The target was alpha-ribazole phosphatase from Porphyromonas.

Target sequence: MLIIDWIRHTSLQIDGSYSYGQTDVQVSDNFEVEAAAVKDQLDGIGYDAIYTSPLSRAKKLAHYCGYTDAIEDPRIKEIFLGEWEMKKWADIIMYDNLDDWFANFHNLTAPGGENLQNLLDRVKEFIQDARLKRHSRIAVFCHGGVINCARYMNSEISKALIFREVPMYGSINTIKYSYLDQHDRVKRDI

Starting minibinder: MDERKEYEDGILRVYFEARDERFRADLYMDGSRILRAYLYDEDGKRREIKKNRAYGILFLADRLEN

Structure prediction before any mutation:
């Protein structure tokens, strides 16, 4: 049995009304208060491995919690939103000529960015590799979209909700997995 | 005006600004599903909006603080 604690970064200088994706935006002035609360929640938990998104907002939280040797993995970066990055969502919604992007997330592709399936595939690859390593419990410092992909693959939310039920900043989202044998990896959906 | 949301009587109300114009959207909700949606511009002029824009505004609302 593998336990993964999926941990969302703290609040940012730029708020959620902007599309920031993989742009390396800075944490807010409230970082130390929020990060201390996360660290307190992790107190007493023994992790066999610590992973972090290479984006500084996630890595900074991992390091604050004492995990300065956390393993960076690009597969757990937030979705890349291409030409939309650093635009207000409201401007995109009201003035971009995109027919069904928001109503049909299954085929979503931001111009020059990743689609939802690209994100799902790389998060799935991360999870399957983790399930092969026979760890008991790991921490993964990452992003709202990544966490919701994990929740969707665990049947906790529908695909339509991946970008709608955003986990709180600094939240810890625990999911349990069965181990995966090398033989079985090719045959499984997750 | 700040960007915010309010929920009352099955209506999710979302206040936002796009390109220096202020809007209010009223999303008539049935659980996670939008039944119908209306947009009010700065002059209070109302129009019904299609599902894509309505779900876009719902997406935005999830990113606004309560």

Every structure and outcome here was predicted by computer, and none was confirmed by experiment.

## Candidate 1: Asn66

The first candidate put glutamine in place of the binder's Asn66, a terminal residue with no stable target contact. The change was predicted to be tolerated, and the starting design remained the incumbent. Gln66 only grazed the target's Arg8, Val166 and Tyr169, probably too lightly to matter.

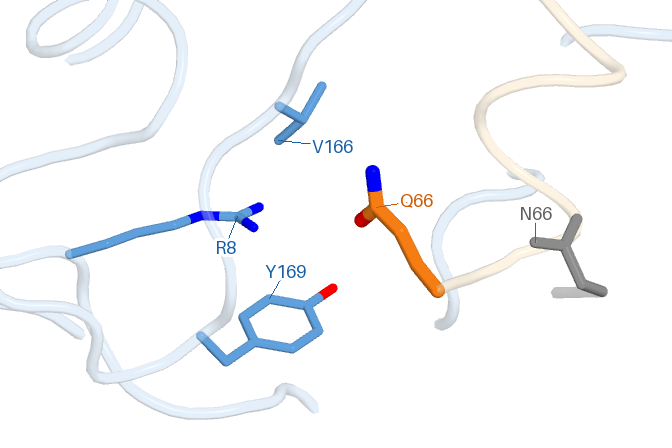
Glutamine (orange) in place of Asn66 (gray, old binder overlaid on the new pose), with target Arg8, Val166 and Tyr169 (blue). The close-ups each come from a single predicted structure, whose polar contacts are dashed; the description keeps to bonds found in a majority of the models.

## Candidate 2: Glu3, Arg19, Tyr55, Leu60

Next came tryptophan in place of Glu3, lysine in place of Arg19, glutamate in place of Tyr55 and aspartate in place of Leu60. On the target, Glu3 had paired with Lys88, Arg19 had met Asp91 and Tyr95, Tyr55 had touched Phe102, and Leu60 had touched Ala90.

Predicted affinity decreased sharply. The binder could not be placed reliably, perhaps because two acids had replaced nonpolar contacts.

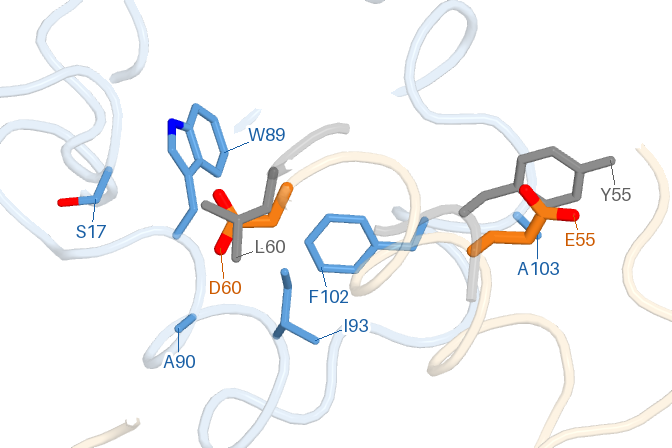
Aspartate and glutamate in place of Leu60 and Tyr55, with target Ala90 and Phe102.

## Candidate 3: Phe23, Gly56, Leu58, Arg63

This candidate had tyrosine in place of Phe23, lysine in place of Gly56, and isoleucine in place of both Leu58 and Arg63. The first three had lain by the target's Met94, Ile93 and Arg164 respectively, while Arg63 had hydrogen-bonded to its Phe163 backbone.

It was predicted to bind much worse. Tyr23 gained a hydrogen bond to target Tyr95, but Ile63 could not keep arginine's bond and Ile58 hardly reached Arg164, losses that may have outweighed the gain.

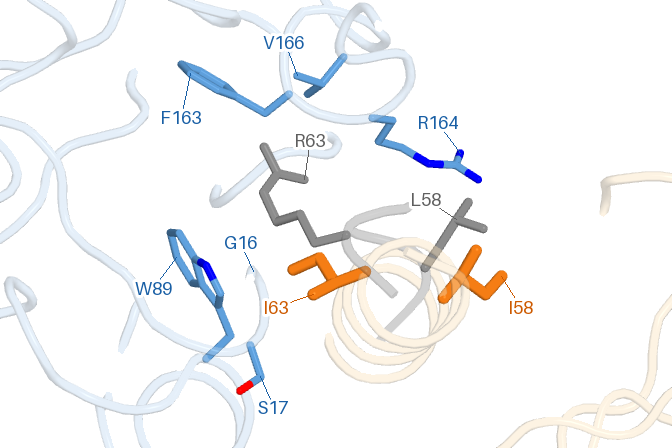
Isoleucines in place of Arg63 and Leu58, with target Phe163 and Arg164.

## Candidate 4: Ala18, Arg19, Leu60, Arg63

The changes were methionine in place of Ala18, serine in place of Arg19, alanine in place of Leu60 and lysine in place of Arg63. Ala18 had nestled against the target's Ala90, Met94 and Tyr95, a patch shared with Arg19 and Leu60, while Arg63 had held the target's Phe163 backbone.

The set was predicted to be very damaging. No dependable pose emerged, though methionine may have been too bulky for alanine's niche.

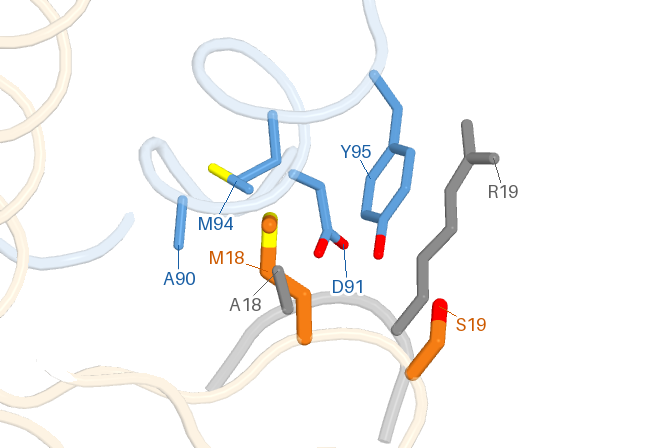
Methionine and serine in place of Ala18 and Arg19, overlaid on the earlier pose with target Met94 and Tyr95.

## Candidate 5: Arg19, Ile57, Phe59, Asp62

Here phenylalanine stood in place of Arg19, threonine in place of Ile57, methionine in place of Phe59 and tyrosine in place of Asp62. On the target, Arg19 had touched Tyr95, Ile57 had brushed Ile93, Phe59 had sat among Trp89, Phe102 and Phe163, and Asp62 had paired with Arg164.

The changes were predicted to diminish binding greatly. Met59 lost Phe102, and the salt bridges to target Arg164 and Lys88 disappeared, so both packing and charge pairing probably suffered.

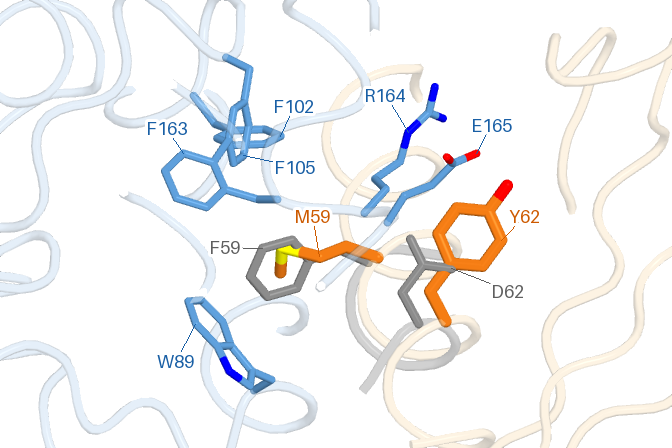
Methionine and tyrosine in place of Phe59 and Asp62, with target Trp89, Phe102 and Arg164.

## Candidate 6: Glu3, Ser32, Asn52, Ile57

This one carried aspartate in place of Glu3, lysine in place of Ser32, serine in place of Asn52 and phenylalanine in place of Ile57. Glu3 had paired with the target's Lys88, while Ser32 and Ile57 had skimmed its Arg164 and Ile93. Asn52 had hydrogen-bonded to the target backbone around Trp101.

It was predicted to bind better and became the incumbent. Asp3 kept the salt bridge and touched target Ser17, Lys32 paired with target Glu165, and Phe57 lay against target Ile93 and Met94. These gains may have offset the loss of Asn52's bonds, but no change was tested alone.

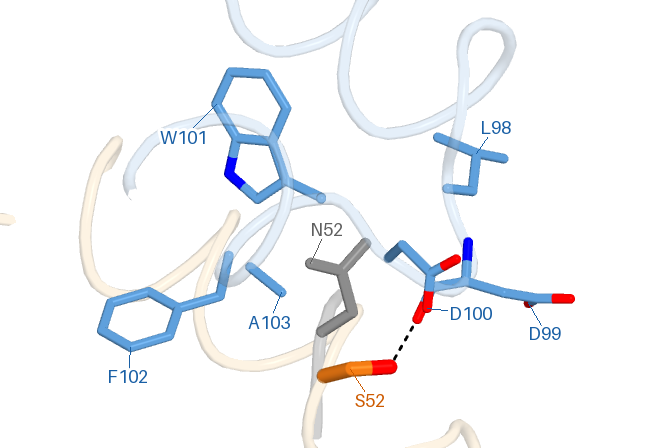
Serine in place of Asn52, with target Asp99, Trp101 and Phe102.

## Candidate 7: Gly56

Alanine went in place of Gly56, a helix residue in faint contact with the target's Ile93 and Trp101. Predicted affinity held steady, so glycine stayed. The new methyl group rested on Ile93, apparently adding little.

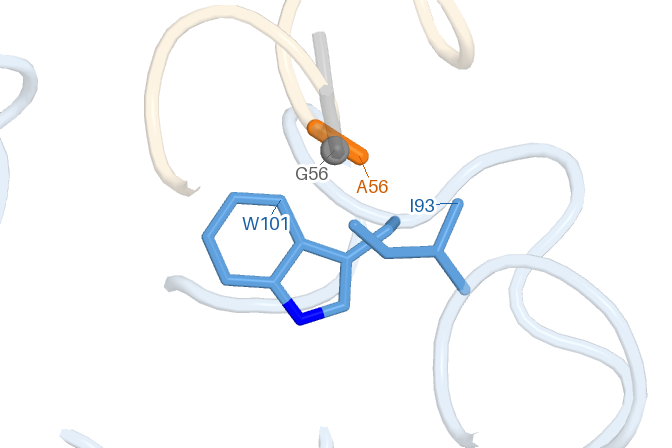
Alanine in place of Gly56, with target Ile93 and Trp101.

## Candidate 8: Arg19

Lysine went in place of Arg19, a loop residue that had touched target Tyr95 and hydrogen-bonded through its backbone to target Asp91. This was predicted to be tolerated but was not kept. Both contacts survived, suggesting that neither needed arginine's guanidinium group.

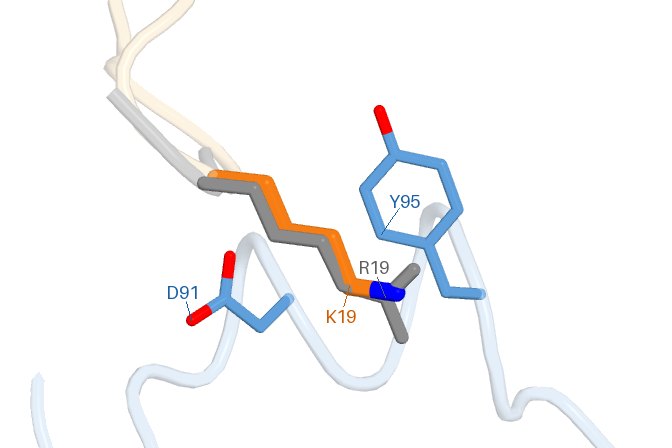
Lysine in place of Arg19, with target Asp91 and Tyr95.

## Candidate 9: Glu17

Phenylalanine was tried in place of Glu17, a strand residue whose backbone had bonded to target Lys88. Predicted binding was about the same, and the incumbent stood. The bond persisted, presumably because it did not involve the side chain.

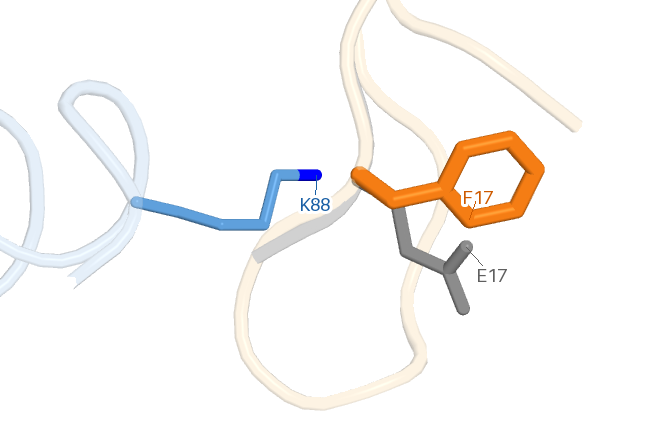
Phenylalanine in place of Glu17, with target Lys88.

## Candidate 10: Arg19, Phe23, Leu35, Arg53

This candidate put lysine in place of both Arg19 and Arg53, tyrosine in place of Phe23 and valine in place of Leu35. On the target, Arg19 had touched Tyr95, Phe23 had touched Met94, and Arg53 had grazed Ile93 and Asp99. Leu35 had no lasting contact.

The set was predicted to be tolerated, leaving the incumbent unchanged. These conservative swaps preserved the main contacts, and Lys53's new salt bridge to Asp99 brought no evident benefit.

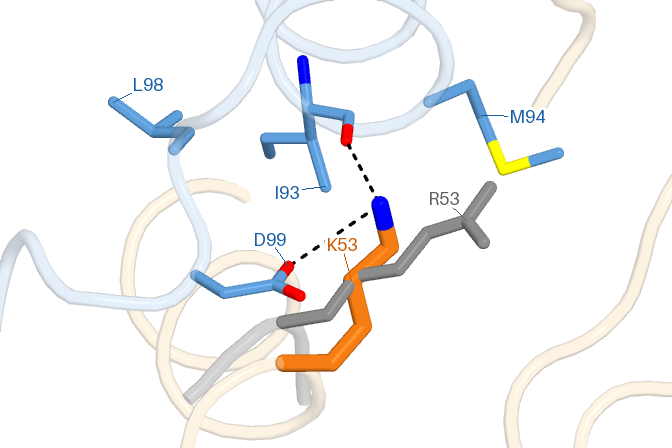
Lysine in place of Arg53, with target Ile93 and Asp99.

## Candidate 11: Arg53, Phe57, Phe59, Asp62

The binder's helix received tyrosine in place of Arg53, valine in place of Phe57, leucine in place of Phe59 and glutamine in place of Asp62. On the target, Phe57 had covered Ile93 and Met94, and Phe59 had met Trp89, Phe105 and Phe163. Arg53 had lain near target Asp99, and Asp62 against target Arg164.

Predicted affinity decreased steeply. Val57 scarcely reached Ile93 and Leu59 kept only Phe105, suggesting that smaller aliphatic groups could not replace the rings.

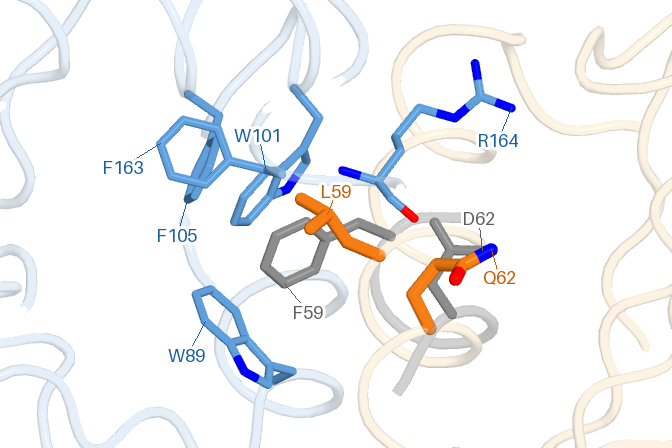
Leucine and glutamine in place of Phe59 and Asp62, with target Trp89, Phe105 and Arg164.

## Candidate 12: Asp3, Glu17, Ala18, Phe59

The changes were asparagine in place of Asp3, isoleucine in place of Glu17, serine in place of Ala18 and glutamate in place of Phe59. The first two had held the target's Lys88, Ala18 its Ala90 and Met94, and Phe59 its aromatic cluster.

The candidate was predicted to bind far worse. Both bonds to Lys88 vanished, Ser18 traded packing for a hydrogen bond to target Asp91, and Glu59 put a probably costly charge against target Phe102 and Phe105.

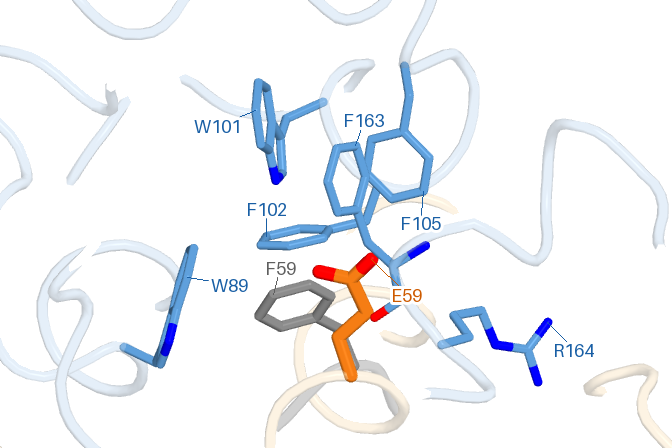
Glutamate in place of Phe59, with target Trp89, Phe102 and Phe105.

## Candidate 13: Asp62

Glutamate went in place of Asp62, which had leaned on target Arg164. Predicted affinity hardly moved, and the change was dropped. The longer acid formed a salt bridge with Arg164, whose benefit may have been cancelled by the cost of shedding water.

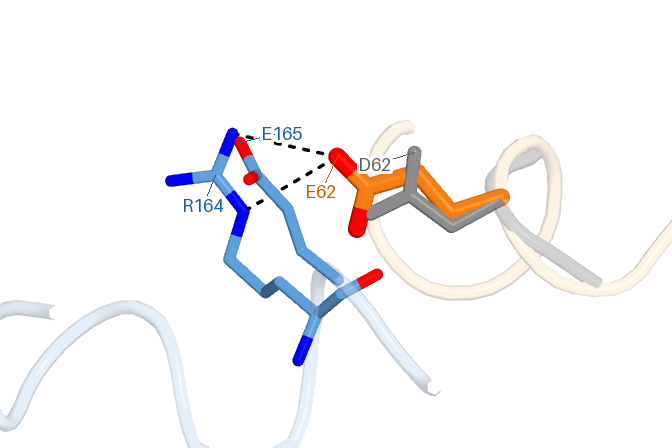
Glutamate in place of Asp62, with target Arg164 and Glu165.

## Candidate 14: Asp62 again

Threonine went in place of Asp62, again beside target Arg164. This was predicted to boost binding, and the candidate became the incumbent.

Thr62 still touched Arg164, while the binder's Lys32 gained packing and a backbone hydrogen bond there, and its Ser52 bonded backbone to backbone with target Trp101. A compact, neutral side chain may have let these parts settle more favorably.

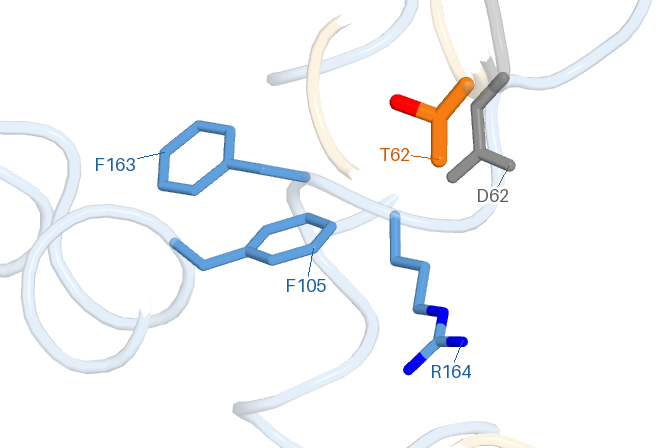
Threonine in place of Asp62, with target Phe105, Phe163 and Arg164.

## Candidate 15: Asn66 again

Glutamine was tried again in place of Asn66, which still lacked a stable target contact. This time it was predicted to be highly damaging. Gln66 made no lasting contact either, yet the binder's Asp3 and Glu17 lost their bonds to target Lys88. The contacts at position 66 do not explain why.

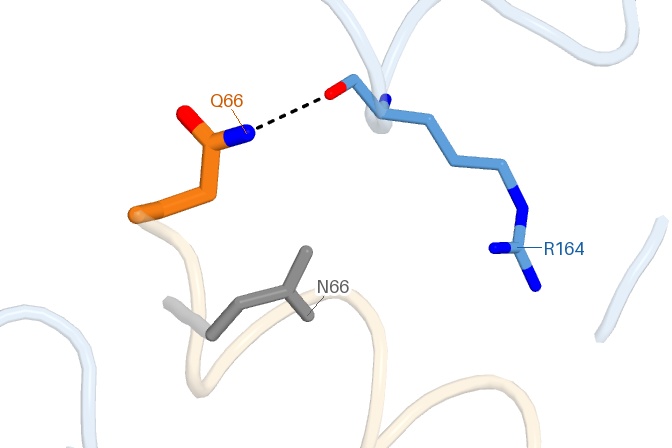
Glutamine in place of Asn66, with target Arg164 and the old binder overlaid on the new pose.

## Candidate 16: Phe16, Ala18, Leu64, Glu65

This candidate had threonine in place of Phe16, lysine in place of Ala18, serine in place of Leu64 and leucine in place of Glu65. The first two had pressed against the target's Ala90 and Met94, Leu64 had touched its Ser17, and Glu65 had brushed its Tyr169.

Predicted affinity decreased markedly. The pose was uncertain, but polar and charged groups plausibly suited the nonpolar patch poorly.

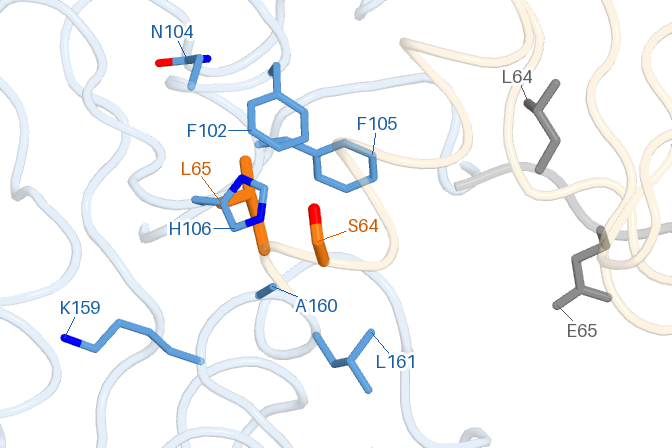
Leucine and serine in place of Glu65 and Leu64, overlaid on the earlier pose with target Phe102, Phe105 and Leu161.

## Candidate 17: Ala18, Lys32, Ser52, Phe57

Leucine went in place of both Ala18 and Phe57, arginine in place of Lys32 and phenylalanine in place of Ser52. Ala18 and Phe57 had shared the target's Met94, while Lys32 and Ser52 had made backbone bonds to its Arg164 and Trp101.

The set was predicted to diminish binding severely. Both bonds were lost, and although Leu18 stayed against Met94, the binder's Phe23, Leu39 and Leu57 did not. The larger residue at 18 may have propped the surfaces apart.

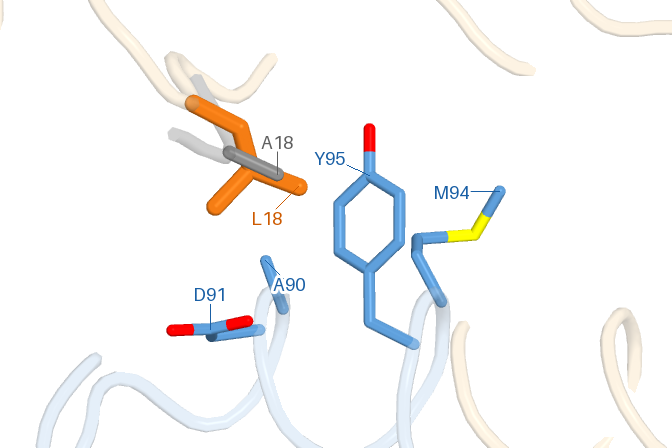
Leucine in place of Ala18, with target Ala90, Asp91, Met94 and Tyr95.

## What the predictions favor

The best design was candidate 14, which carried Asp3, Lys32, Ser52, Phe57 and Thr62: MDDRKEYEDGILRVYFEARDERFRADLYMDGKRILRAYLYDEDGKRREIKKSRAYGFLFLATRLEN

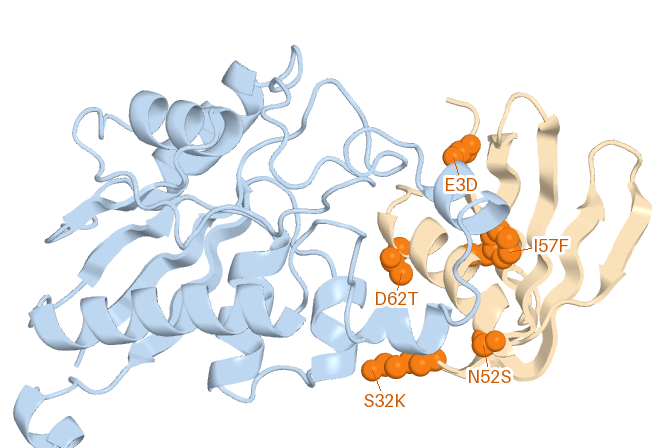
The final complex, with the target pale blue, the binder pale orange and side chains changed from the start as orange spheres.

The predictions favored covering two nonpolar target patches. The first, formed by Ala90, Ile93, Met94 and Tyr95, took the binder's hydrophobic Phe16, Phe23, Leu39, Phe57 and Leu60, along with a small alanine at 18. The second, around target Trp89, Trp101, Phe102 and Phe105, took the rings of the binder's Tyr55 and Phe59.

Around these, the favored binder had an acid at 3 for target Lys88, arginine at 63 for the target's Phe163 backbone, and backbone hydrogen bonds from positions 17, 19, 32 and 52. Positions 17 and 19 tolerated some side-chain variation. Small, neutral threonine at 62 was the only change predicted to be advantageous by itself, whereas adding a salt bridge at 53 or 62 brought no gain.

The predictions argued against replacing Ala18 or Phe59, or putting charges against either patch, although those changes always came bundled with others. They also cautioned against assuming that a tolerated change carries over, since glutamine at 66 was predicted to be harmless in one design and very damaging in a close relative.